# A nanobody interface with a Hymenobacter Suppressor of fused domain protein

Target, a Suppressor of fused domain protein from Hymenobacter: MNAYQQALLAHYAHQWGIQPTALATQRPSAHPVPATFQVLEFAPTPARTMWTYATCGMSLPNMPQQLELHLFSSQQSPELVDLLTAVAHYHQTAHALGVDHTVNFGVPWLPDSACSCGLVSLPYLDGPSLEQMPYQAQQVQCLWLIPITPTERDFKVAHGVEALEELFEQTGIDYVNPTRPSVV

Starting binder, a 122-residue nanobody: QVQLQESGGGLVQAGGSLRLSCAASGNISFAFRVGWYRQAPGKEREFVAGIRYRGYTKYADSVKGRFTISRDNAKNTVYLQMNSLKPEDTAVYYCAVKFWNSRALGRESDYWGQGTQVTVSS

Predicted starting complex, target first:
Amino acid sequence: MNAYQQALLAHYAHQWGIQPTALATQRPSAHPVPATFQVLEFAPTPARTMWTYATCGMSLPNMPQQLELHLFSSQQSPELVDLLTAVAHYHQTAHALGVDHTVNFGVPWLPDSACSCGLVSLPYLDGPSLEQMPYQAQQVQCLWLIPITPTERDFKVAHGVEALEELFEQTGIDYVNPTRPSVV
Amino acid sequence: QVQLQESGGGLVQAGGSLRLSCAASGNISFAFRVGWYRQAPGKEREFVAGIRYRGYTKYADSVKGRFTISRDNAKNTVYLQMNSLKPEDTAVYYCAVKFWNSRALGRESDYWGQGTQVTVSS
Repeated sequence: MNAYQQALLAHYAHQWGIQPTALATQRPSAHPVPATFQVLEFAPTPARTMWTYATCGMSLPNMPQQLELHLFSSQQSPELVDLLTAVAHYHQTAHALGVDHTVNFGVPWLPDSACSCGLVSLPYLDGPSLEQMPYQAQQVQCLWLIPITPTERDFKVAHGVEALEELFEQTGIDYVNPTRPSVV
Repeated sequence: QVQLQESGGGLVQAGGSLRLSCAASGNISFAFRVGWYRQAPGKEREFVAGIRYRGYTKYADSVKGRFTISRDNAKNTVYLQMNSLKPEDTAVYYCAVKFWNSRALGRESDYWGQGTQVTVSS
């Protein structure tokens, strides 16, 4: 790990109160990413009964915004490592991602899930102390990838993210379960 | 943990104005909604005004055009400016904060203040 990645790991561990279960080993992937890129896995704790997966080195050094993504899961799943690796590749090579952007994976997050898209969201569950990591002369932004259905993505495009967030609150969606029902 | 303290209530004549404040002990800038609710004697608590993280405001129809919600993130404080007050606005006014939540987090998502009395005389 380089100095940036060590700082980012310390940031995650401080915020989430646990060290990663193991530093992600480089995995063969259909999506080329730099050899330094990793996905970190954080096991559930009594205070946080969910698995957390977070990118470590998602943005290239020359990109104007240093973005990292995390997601939550009720299950330990190597598919989520592959998913974040694909999103990192897309971010680096196709379209730089930012808050309120959506990603279409073309496949479900997990088997039997209606969620085949993701919403890049502010990390409302953890707050600004996670979101904002100062590093040298720049601000690293740690954002939350929320599982959404294609219908929810289309609703967001048509009506805006605020309208979708209102529906999420009204229905009380299970943010860590991509097999949840769609709200639209 | 977030603790909420309302202030600015009191007795005012009809047509008058009051400004309520809600000071929070913790960071509420990322809350899904910060809002004001009120409860008159013998009635259920009702929504008055709310402000979303993104700055969008919502008002009950009964207060639209008379009340304005705002916030000062540097002071961790939310305000309710109440103009053209009517006797039917008489109630205990509560500040409430709603955070995003998940069943996987072992914390409360809703926090309430103790309330401040507003009395509008005719």

The site combined an acidic helical face (Glu162, Glu165, Glu166, Glu169) with three mostly loop segments of the target: Ala47 to Met50, Leu122 to Pro128, and Ile173 to Val176. The binder's CDR1 and CDR2 lay against the acidic face and the Tyr124 segment, while CDR3 reached across to Thr49. Numbering is sequential along each chain, not by an antibody scheme.

The structures and the effect of every edit were inferred from computer predictions, not measured. Each step was built on the best design so far, the baseline, and compared with it.

## The CDR loops around the site

Step 1, Phe30Ile/Arg33Ile in CDR1, was expected to give a much weaker binder. Ile30 still met the target's Gly127 and Pro128 but no longer reached Tyr124. Ile33 could not replace the arginine's salt bridge to target Glu166, and the binder's Lys98 also lost its bridge to Glu169. Losing two charge pairs on an acidic face was a plausible cause, though the edits were not separated.

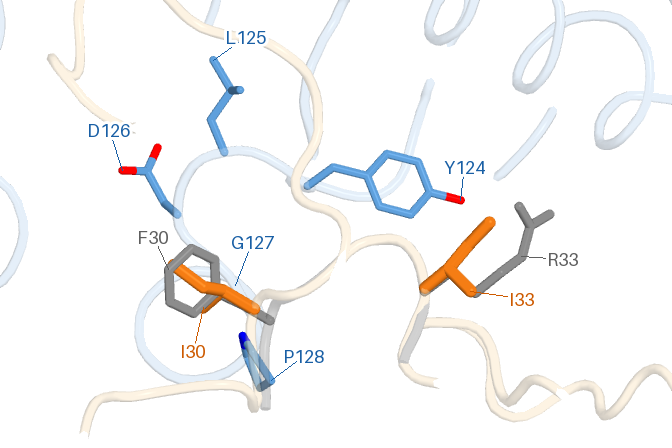
Phe30Ile/Arg33Ile near target Tyr124 to Pro128, with the old binder laid onto the new pose, old side chains gray, new ones orange and target residues blue. Here and below, any dashes link polar atoms that lie close in one sampled model; some don't hold up in repeat predictions, and the text doesn't count them.

Step 2 combined Arg54Gly in CDR2 with Ala104Tyr in CDR3 and outperformed the baseline in silico. Gly54 gave up salt bridges to the target's Asp100 and Glu165 and a hydrogen bond to Tyr124, while the neighboring binder Tyr53 gained contact with Pro123 and Gly127. Tyr104 kept the alanine's backbone hydrogen bonds to target Thr49 and its contact with Met50, then added packing against Tyr175 and Val176 and a hydrogen bond to Asp174. A ring tipped with a hydroxyl suited that mixed surface, but the credit belonged to the pair. Both edits entered the baseline.

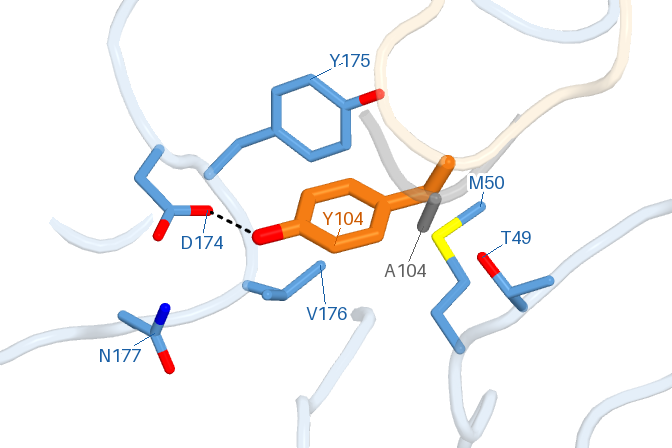
Ala104Tyr with target Thr49, Met50, Asp174, Tyr175 and Val176.

Step 3, Phe30Tyr, was predicted to be harmless, with no real gain. Either ring rested against the target's Leu125, Asp126 and Gly127, and the added hydroxyl found no evident partner. Phe30 stayed.

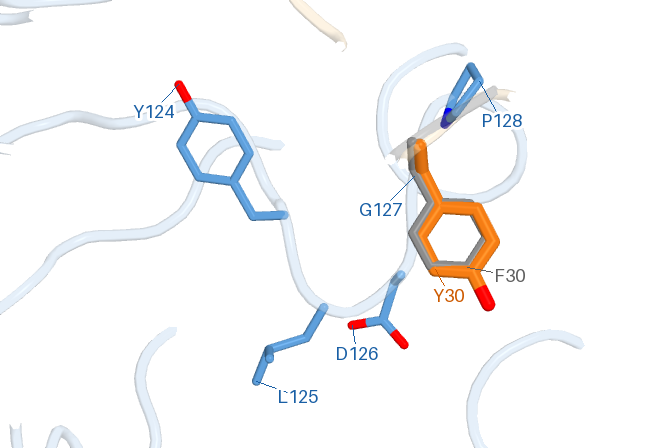
Phe30Tyr beside target Tyr124 to Pro128.

With Arg103Ser/Leu105Phe in CDR3, step 4 came out level with the baseline by the score. Arg103 had touched target Asp174 and hydrogen-bonded to the Gly172 backbone, whereas serine only brushed Thr49. Phe105 kept the leucine's contacts with target Arg48 and Leu125 and added Met50. Either both edits mattered little or they offset each other, and neither was kept.

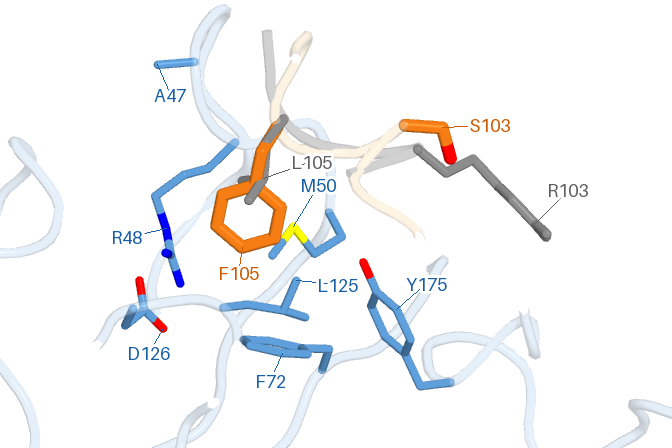
Arg103Ser/Leu105Phe with target Arg48, Met50, Leu125 and Tyr175.

## The acidic helix and the Thr49 loop

Phe32Lys in CDR1, step 5, was predicted to be very harmful. The phenylalanine had spanned the target's Tyr124, Glu165, Glu166 and Glu169. Lysine retained only Glu169, without forming a salt bridge, and the binder's Arg52 lost its bridge to Glu166. Despite the surrounding acids, this position seemed to need a broad packing surface more than a positive charge.

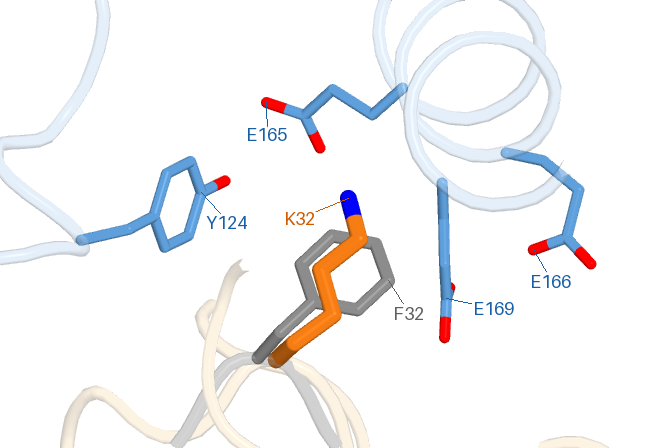
Phe32Lys among target Tyr124, Glu165, Glu166 and Glu169.

Step 6 brought Tyr104Asp/Arg107Ala to CDR3 and underperformed badly in silico. Asp104 only grazed target residues 47 to 49, having lost the backbone bonds to Thr49 and all of the ring's contacts. Ala107 lacked the arginine's hydrogen bond to the target's Leu125 backbone, and the binder's Trp100 and Asn101 let go of Tyr175. Added negative charge was probably unwelcome at this acidic site, and the pair appeared to loosen much of CDR3.

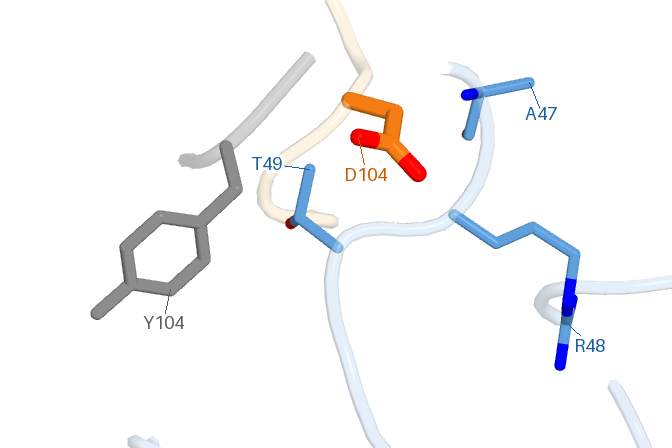
Tyr104Asp near target Ala47, Arg48 and Thr49, with the old binder laid onto the new pose.

In step 7, Phe32Met was inferior by the score. Methionine held the target's Tyr124, Glu165 and Glu169 but missed Glu166, and binder Arg52 lost a hydrogen bond to the Glu162 backbone. It cost less than lysine, perhaps because a flexible hydrophobic chain could partly stand in for the ring.

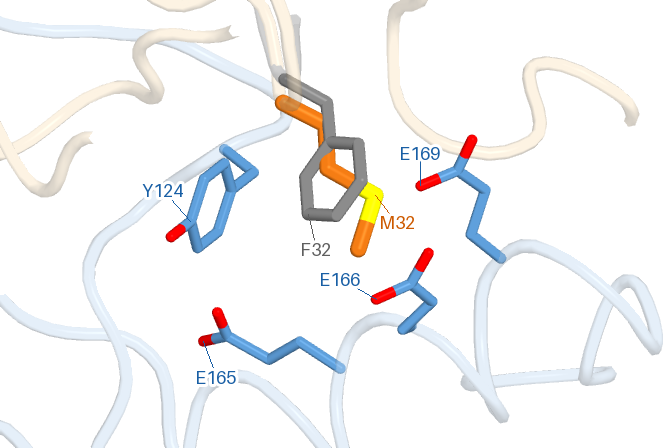
Phe32Met with target Tyr124, Glu165, Glu166 and Glu169.

Tyr104Leu/Leu105Tyr, step 8, was expected to be a weaker binder. Swapping these neighbors left both with only glancing contacts around the target's Ala47. The bonds to Thr49, the packing on the Tyr175 loop and the contact from binder position 105 to Leu125 all disappeared. The composition was unchanged, so the placement of the ring evidently mattered.

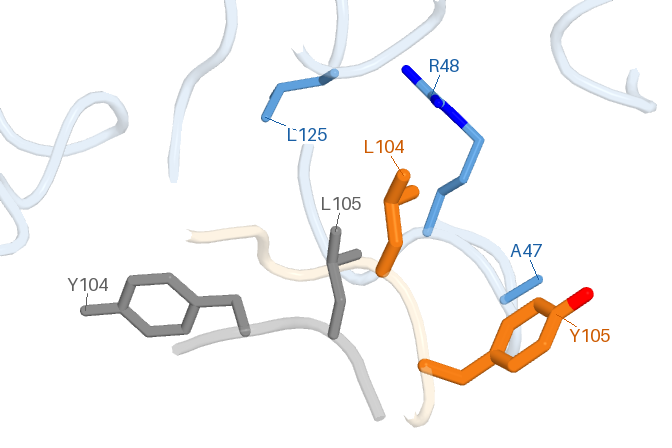
Tyr104Leu/Leu105Tyr near target Ala47, Arg48 and Leu125, with the old binder laid onto the new pose.

## The Leu125 and Tyr175 loops

Step 9, Phe30His, made no appreciable difference in silico. The smaller, more polar ring stayed against target Asp126 and Gly127 and dropped Leu125, so that contact appeared dispensable. The baseline kept phenylalanine.

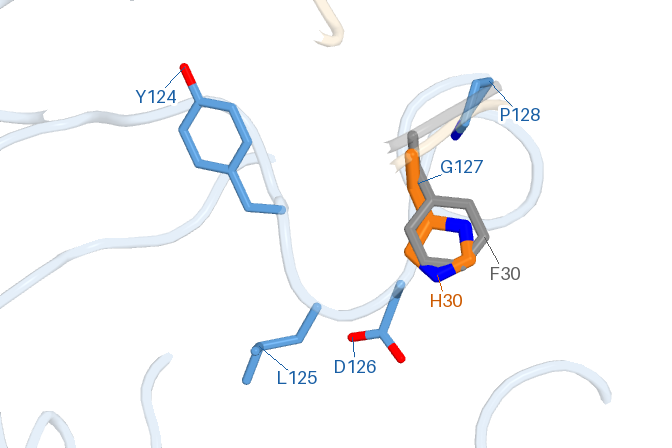
Phe30His alongside target Tyr124 to Pro128.

The CDR3 pair Trp100Gln/Arg103Leu, step 10, was far inferior by the score. The binder's tryptophan had contacted target Tyr124, Leu125, Trp144, Glu165, Phe168 and Tyr175, of which glutamine reached only the first two. Leu103 made no lasting contact. Since Arg103 had been replaced without net cost in step 4, removing the indole from its largely aromatic surroundings was the likelier cause, although it was not tested alone.

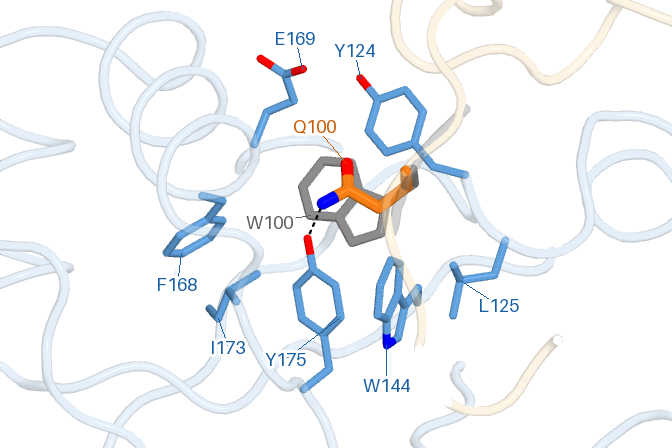
Trp100Gln among target Tyr124, Leu125, Trp144, Phe168 and Tyr175.

Step 11, Asn101Gly in CDR3, was predicted to be helpful. Glycine preserved the backbone hydrogen bond to target Tyr175 but shed the asparagine's packing there and its bond to the Gly172 backbone. Binder Trp100 also lost contact with Leu125 and Tyr175. These losses did not explain the gain; glycine may have let the loop adopt a less strained shape. The edit was carried forward.

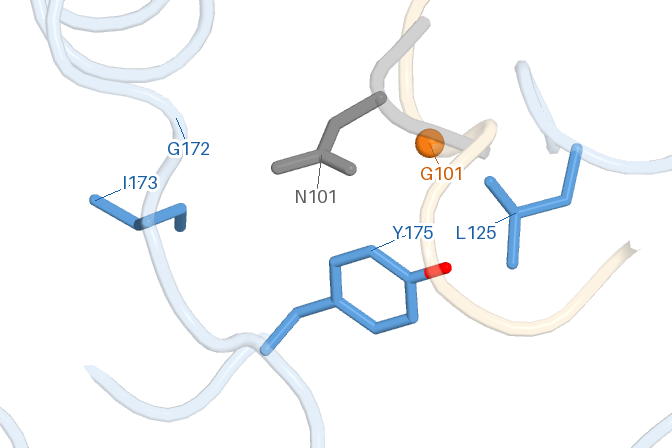
Asn101Gly with target Leu125, Gly172, Ile173 and Tyr175.

## CDR1, CDR2 and the glutamate face

In step 12, Phe32Val/Arg107Trp underperformed the baseline in silico. Valine reached the target's Tyr124 and Glu169 but not Glu165, and Trp107 did not replace the hydrogen bond to the Leu125 backbone. The binder's Arg33 and Arg52 both lost their salt bridges to Glu166, which paired with binder Lys58 instead. Either edit could have contributed.

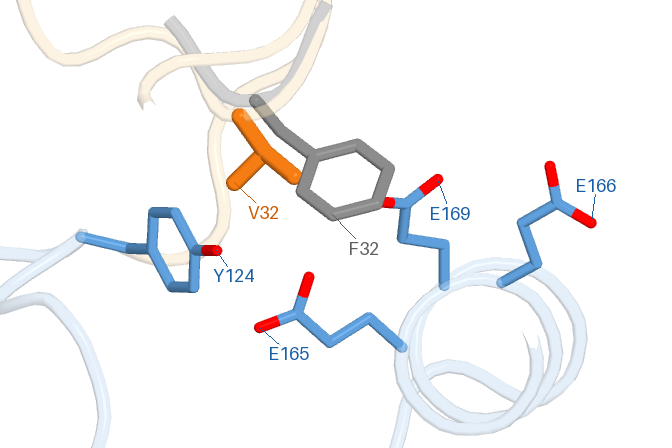
Phe32Val with target Tyr124, Glu165, Glu166 and Glu169.

Arg52Met/Tyr53Arg in CDR2, step 13, was expected to bind much more weakly. Arg52 had bridged to target Glu165 and Glu166 and bonded to the Glu162 backbone, while methionine merely lay against Glu166. Tyr53 had covered much of the target's Leu122 to Pro128 segment and hydrogen-bonded to Gly127 and Glu131. Arg53 kept Leu122 and Tyr124 but otherwise turned to target Asp100 and Glu165, forming salt bridges like those Arg54 once made. Those new charge pairs apparently could not repay what was lost.

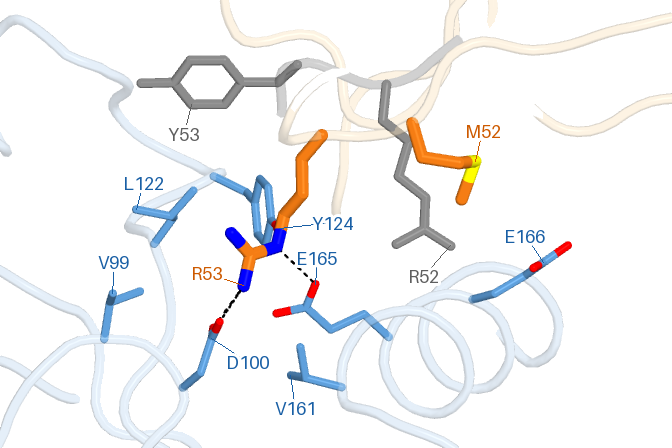
Arg52Met/Tyr53Arg near target Asp100, Leu122, Tyr124, Glu165 and Glu166, with the old binder laid onto the new pose.

Step 14, Val34Ala in CDR1, proved superior by the score. Neither side chain made a persistent contact with the target, and the only interface change was that binder Trp100 left Glu169, so the contacts offered no explanation. A smaller residue may have altered how the nearby loops sat on the nanobody's core. Ala34 joined the baseline.

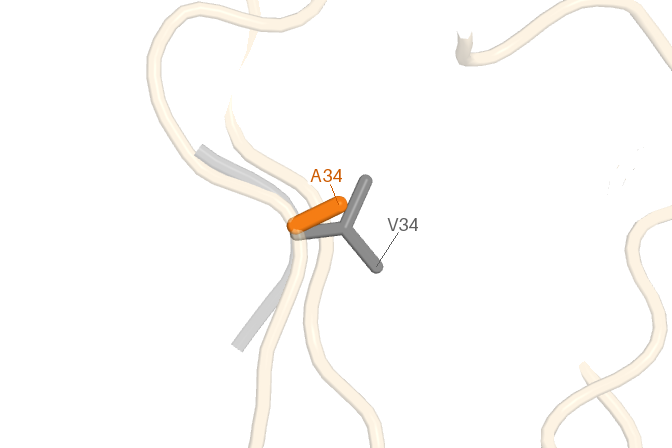
Val34Ala, with no target residue close enough to be drawn.

Phe32Asn, step 15, was predicted to be harmful. The short polar side chain only skimmed the target's Tyr124 and Glu169. Binder Lys98 lost its salt bridge to Glu169, and Arg52 took up that glutamate while releasing the Glu162 backbone. The ring had seemingly helped organize the charge pairs around it.

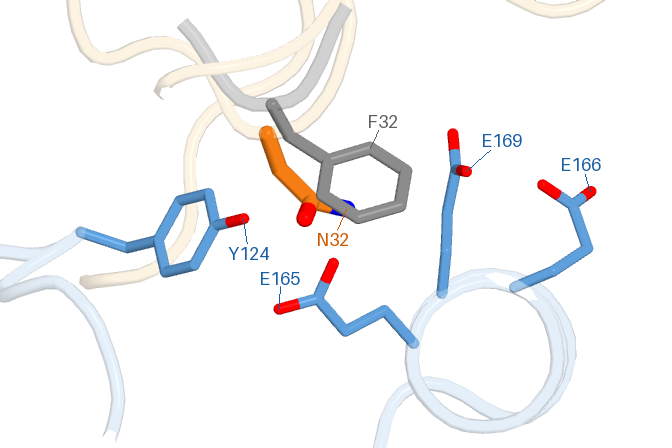
Phe32Asn near target Tyr124, Glu165, Glu166 and Glu169.

Step 16, Phe32Thr, underperformed by a wide margin in silico. Threonine touched only target Glu169. Binder Lys98 again lost its bridge, and Arg52 shifted to Glu169, abandoning both Glu166 and the Glu162 backbone. Like lysine, the other very costly replacement here, threonine lost Tyr124 altogether, which suggested that this contact was especially valuable.

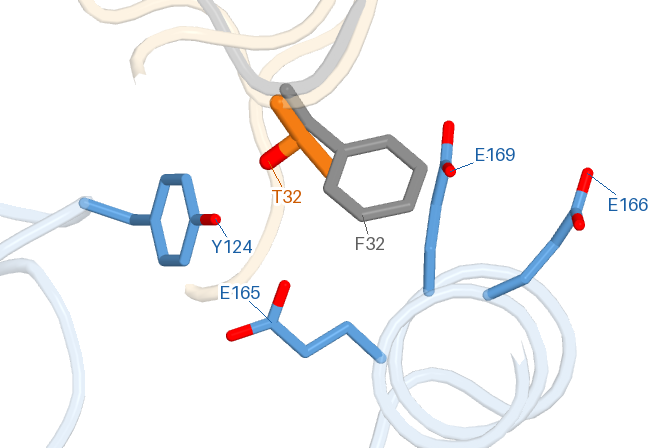
Phe32Thr with target Tyr124, Glu165, Glu166 and Glu169.

## The complex as a whole

The best design was the baseline from step 14, carrying Val34Ala/Arg54Gly/Asn101Gly/Ala104Tyr. It was expected to be a far stronger binder than the start, and its interface was predicted with confidence.

Final binder: QVQLQESGGGLVQAGGSLRLSCAASGNISFAFRAGWYRQAPGKEREFVAGIRYGGYTKYADSVKGRFTISRDNAKNTVYLQMNSLKPEDTAVYYCAVKFWGSRYLGRESDYWGQGTQVTVSS

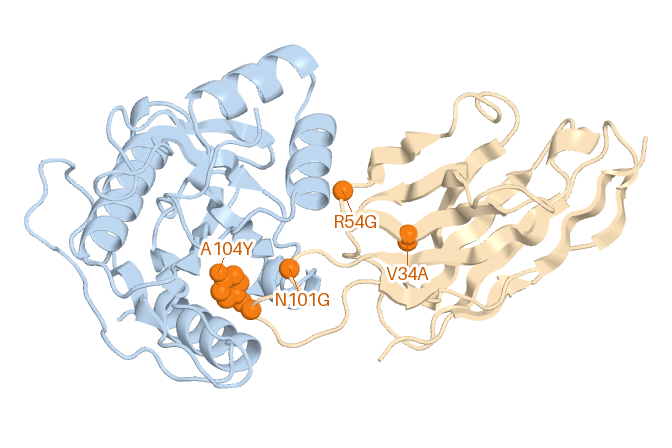
The whole final complex, with the target pale blue, the binder pale orange and side chains that differ from the start as orange spheres.

## What this target wants

The predictions favored aromatic side chains around the target's Tyr124. The firmest case was binder Phe32, between Tyr124 and the glutamates, where no replacement matched the ring. Evidence from paired edits also supported Trp100 against Tyr124 and Phe168, Tyr53 along the Leu122 to Pro128 segment, and Tyr104 linking Thr49 to the Asp174 to Val176 loop.

Around those rings, the favored designs kept binder Arg33, Arg52 and Lys98 paired with the acidic helix, and Arg107 bonded to the target's Leu125 backbone. Small residues were preferred at binder positions 34 and 101, and glycine at 54 did well together with Tyr104. Position 30 accepted phenylalanine, tyrosine or histidine, and Ser103 with Phe105 was tolerated.

The predictions argued against replacing the central rings, moving the tyrosine from 104 to 105, or putting an acid at 104 while stripping Arg107. Positive charge was favored only where it fitted: designs that traded the ring at 32 or 53 for a basic residue fared much worse, even beside so many glutamates.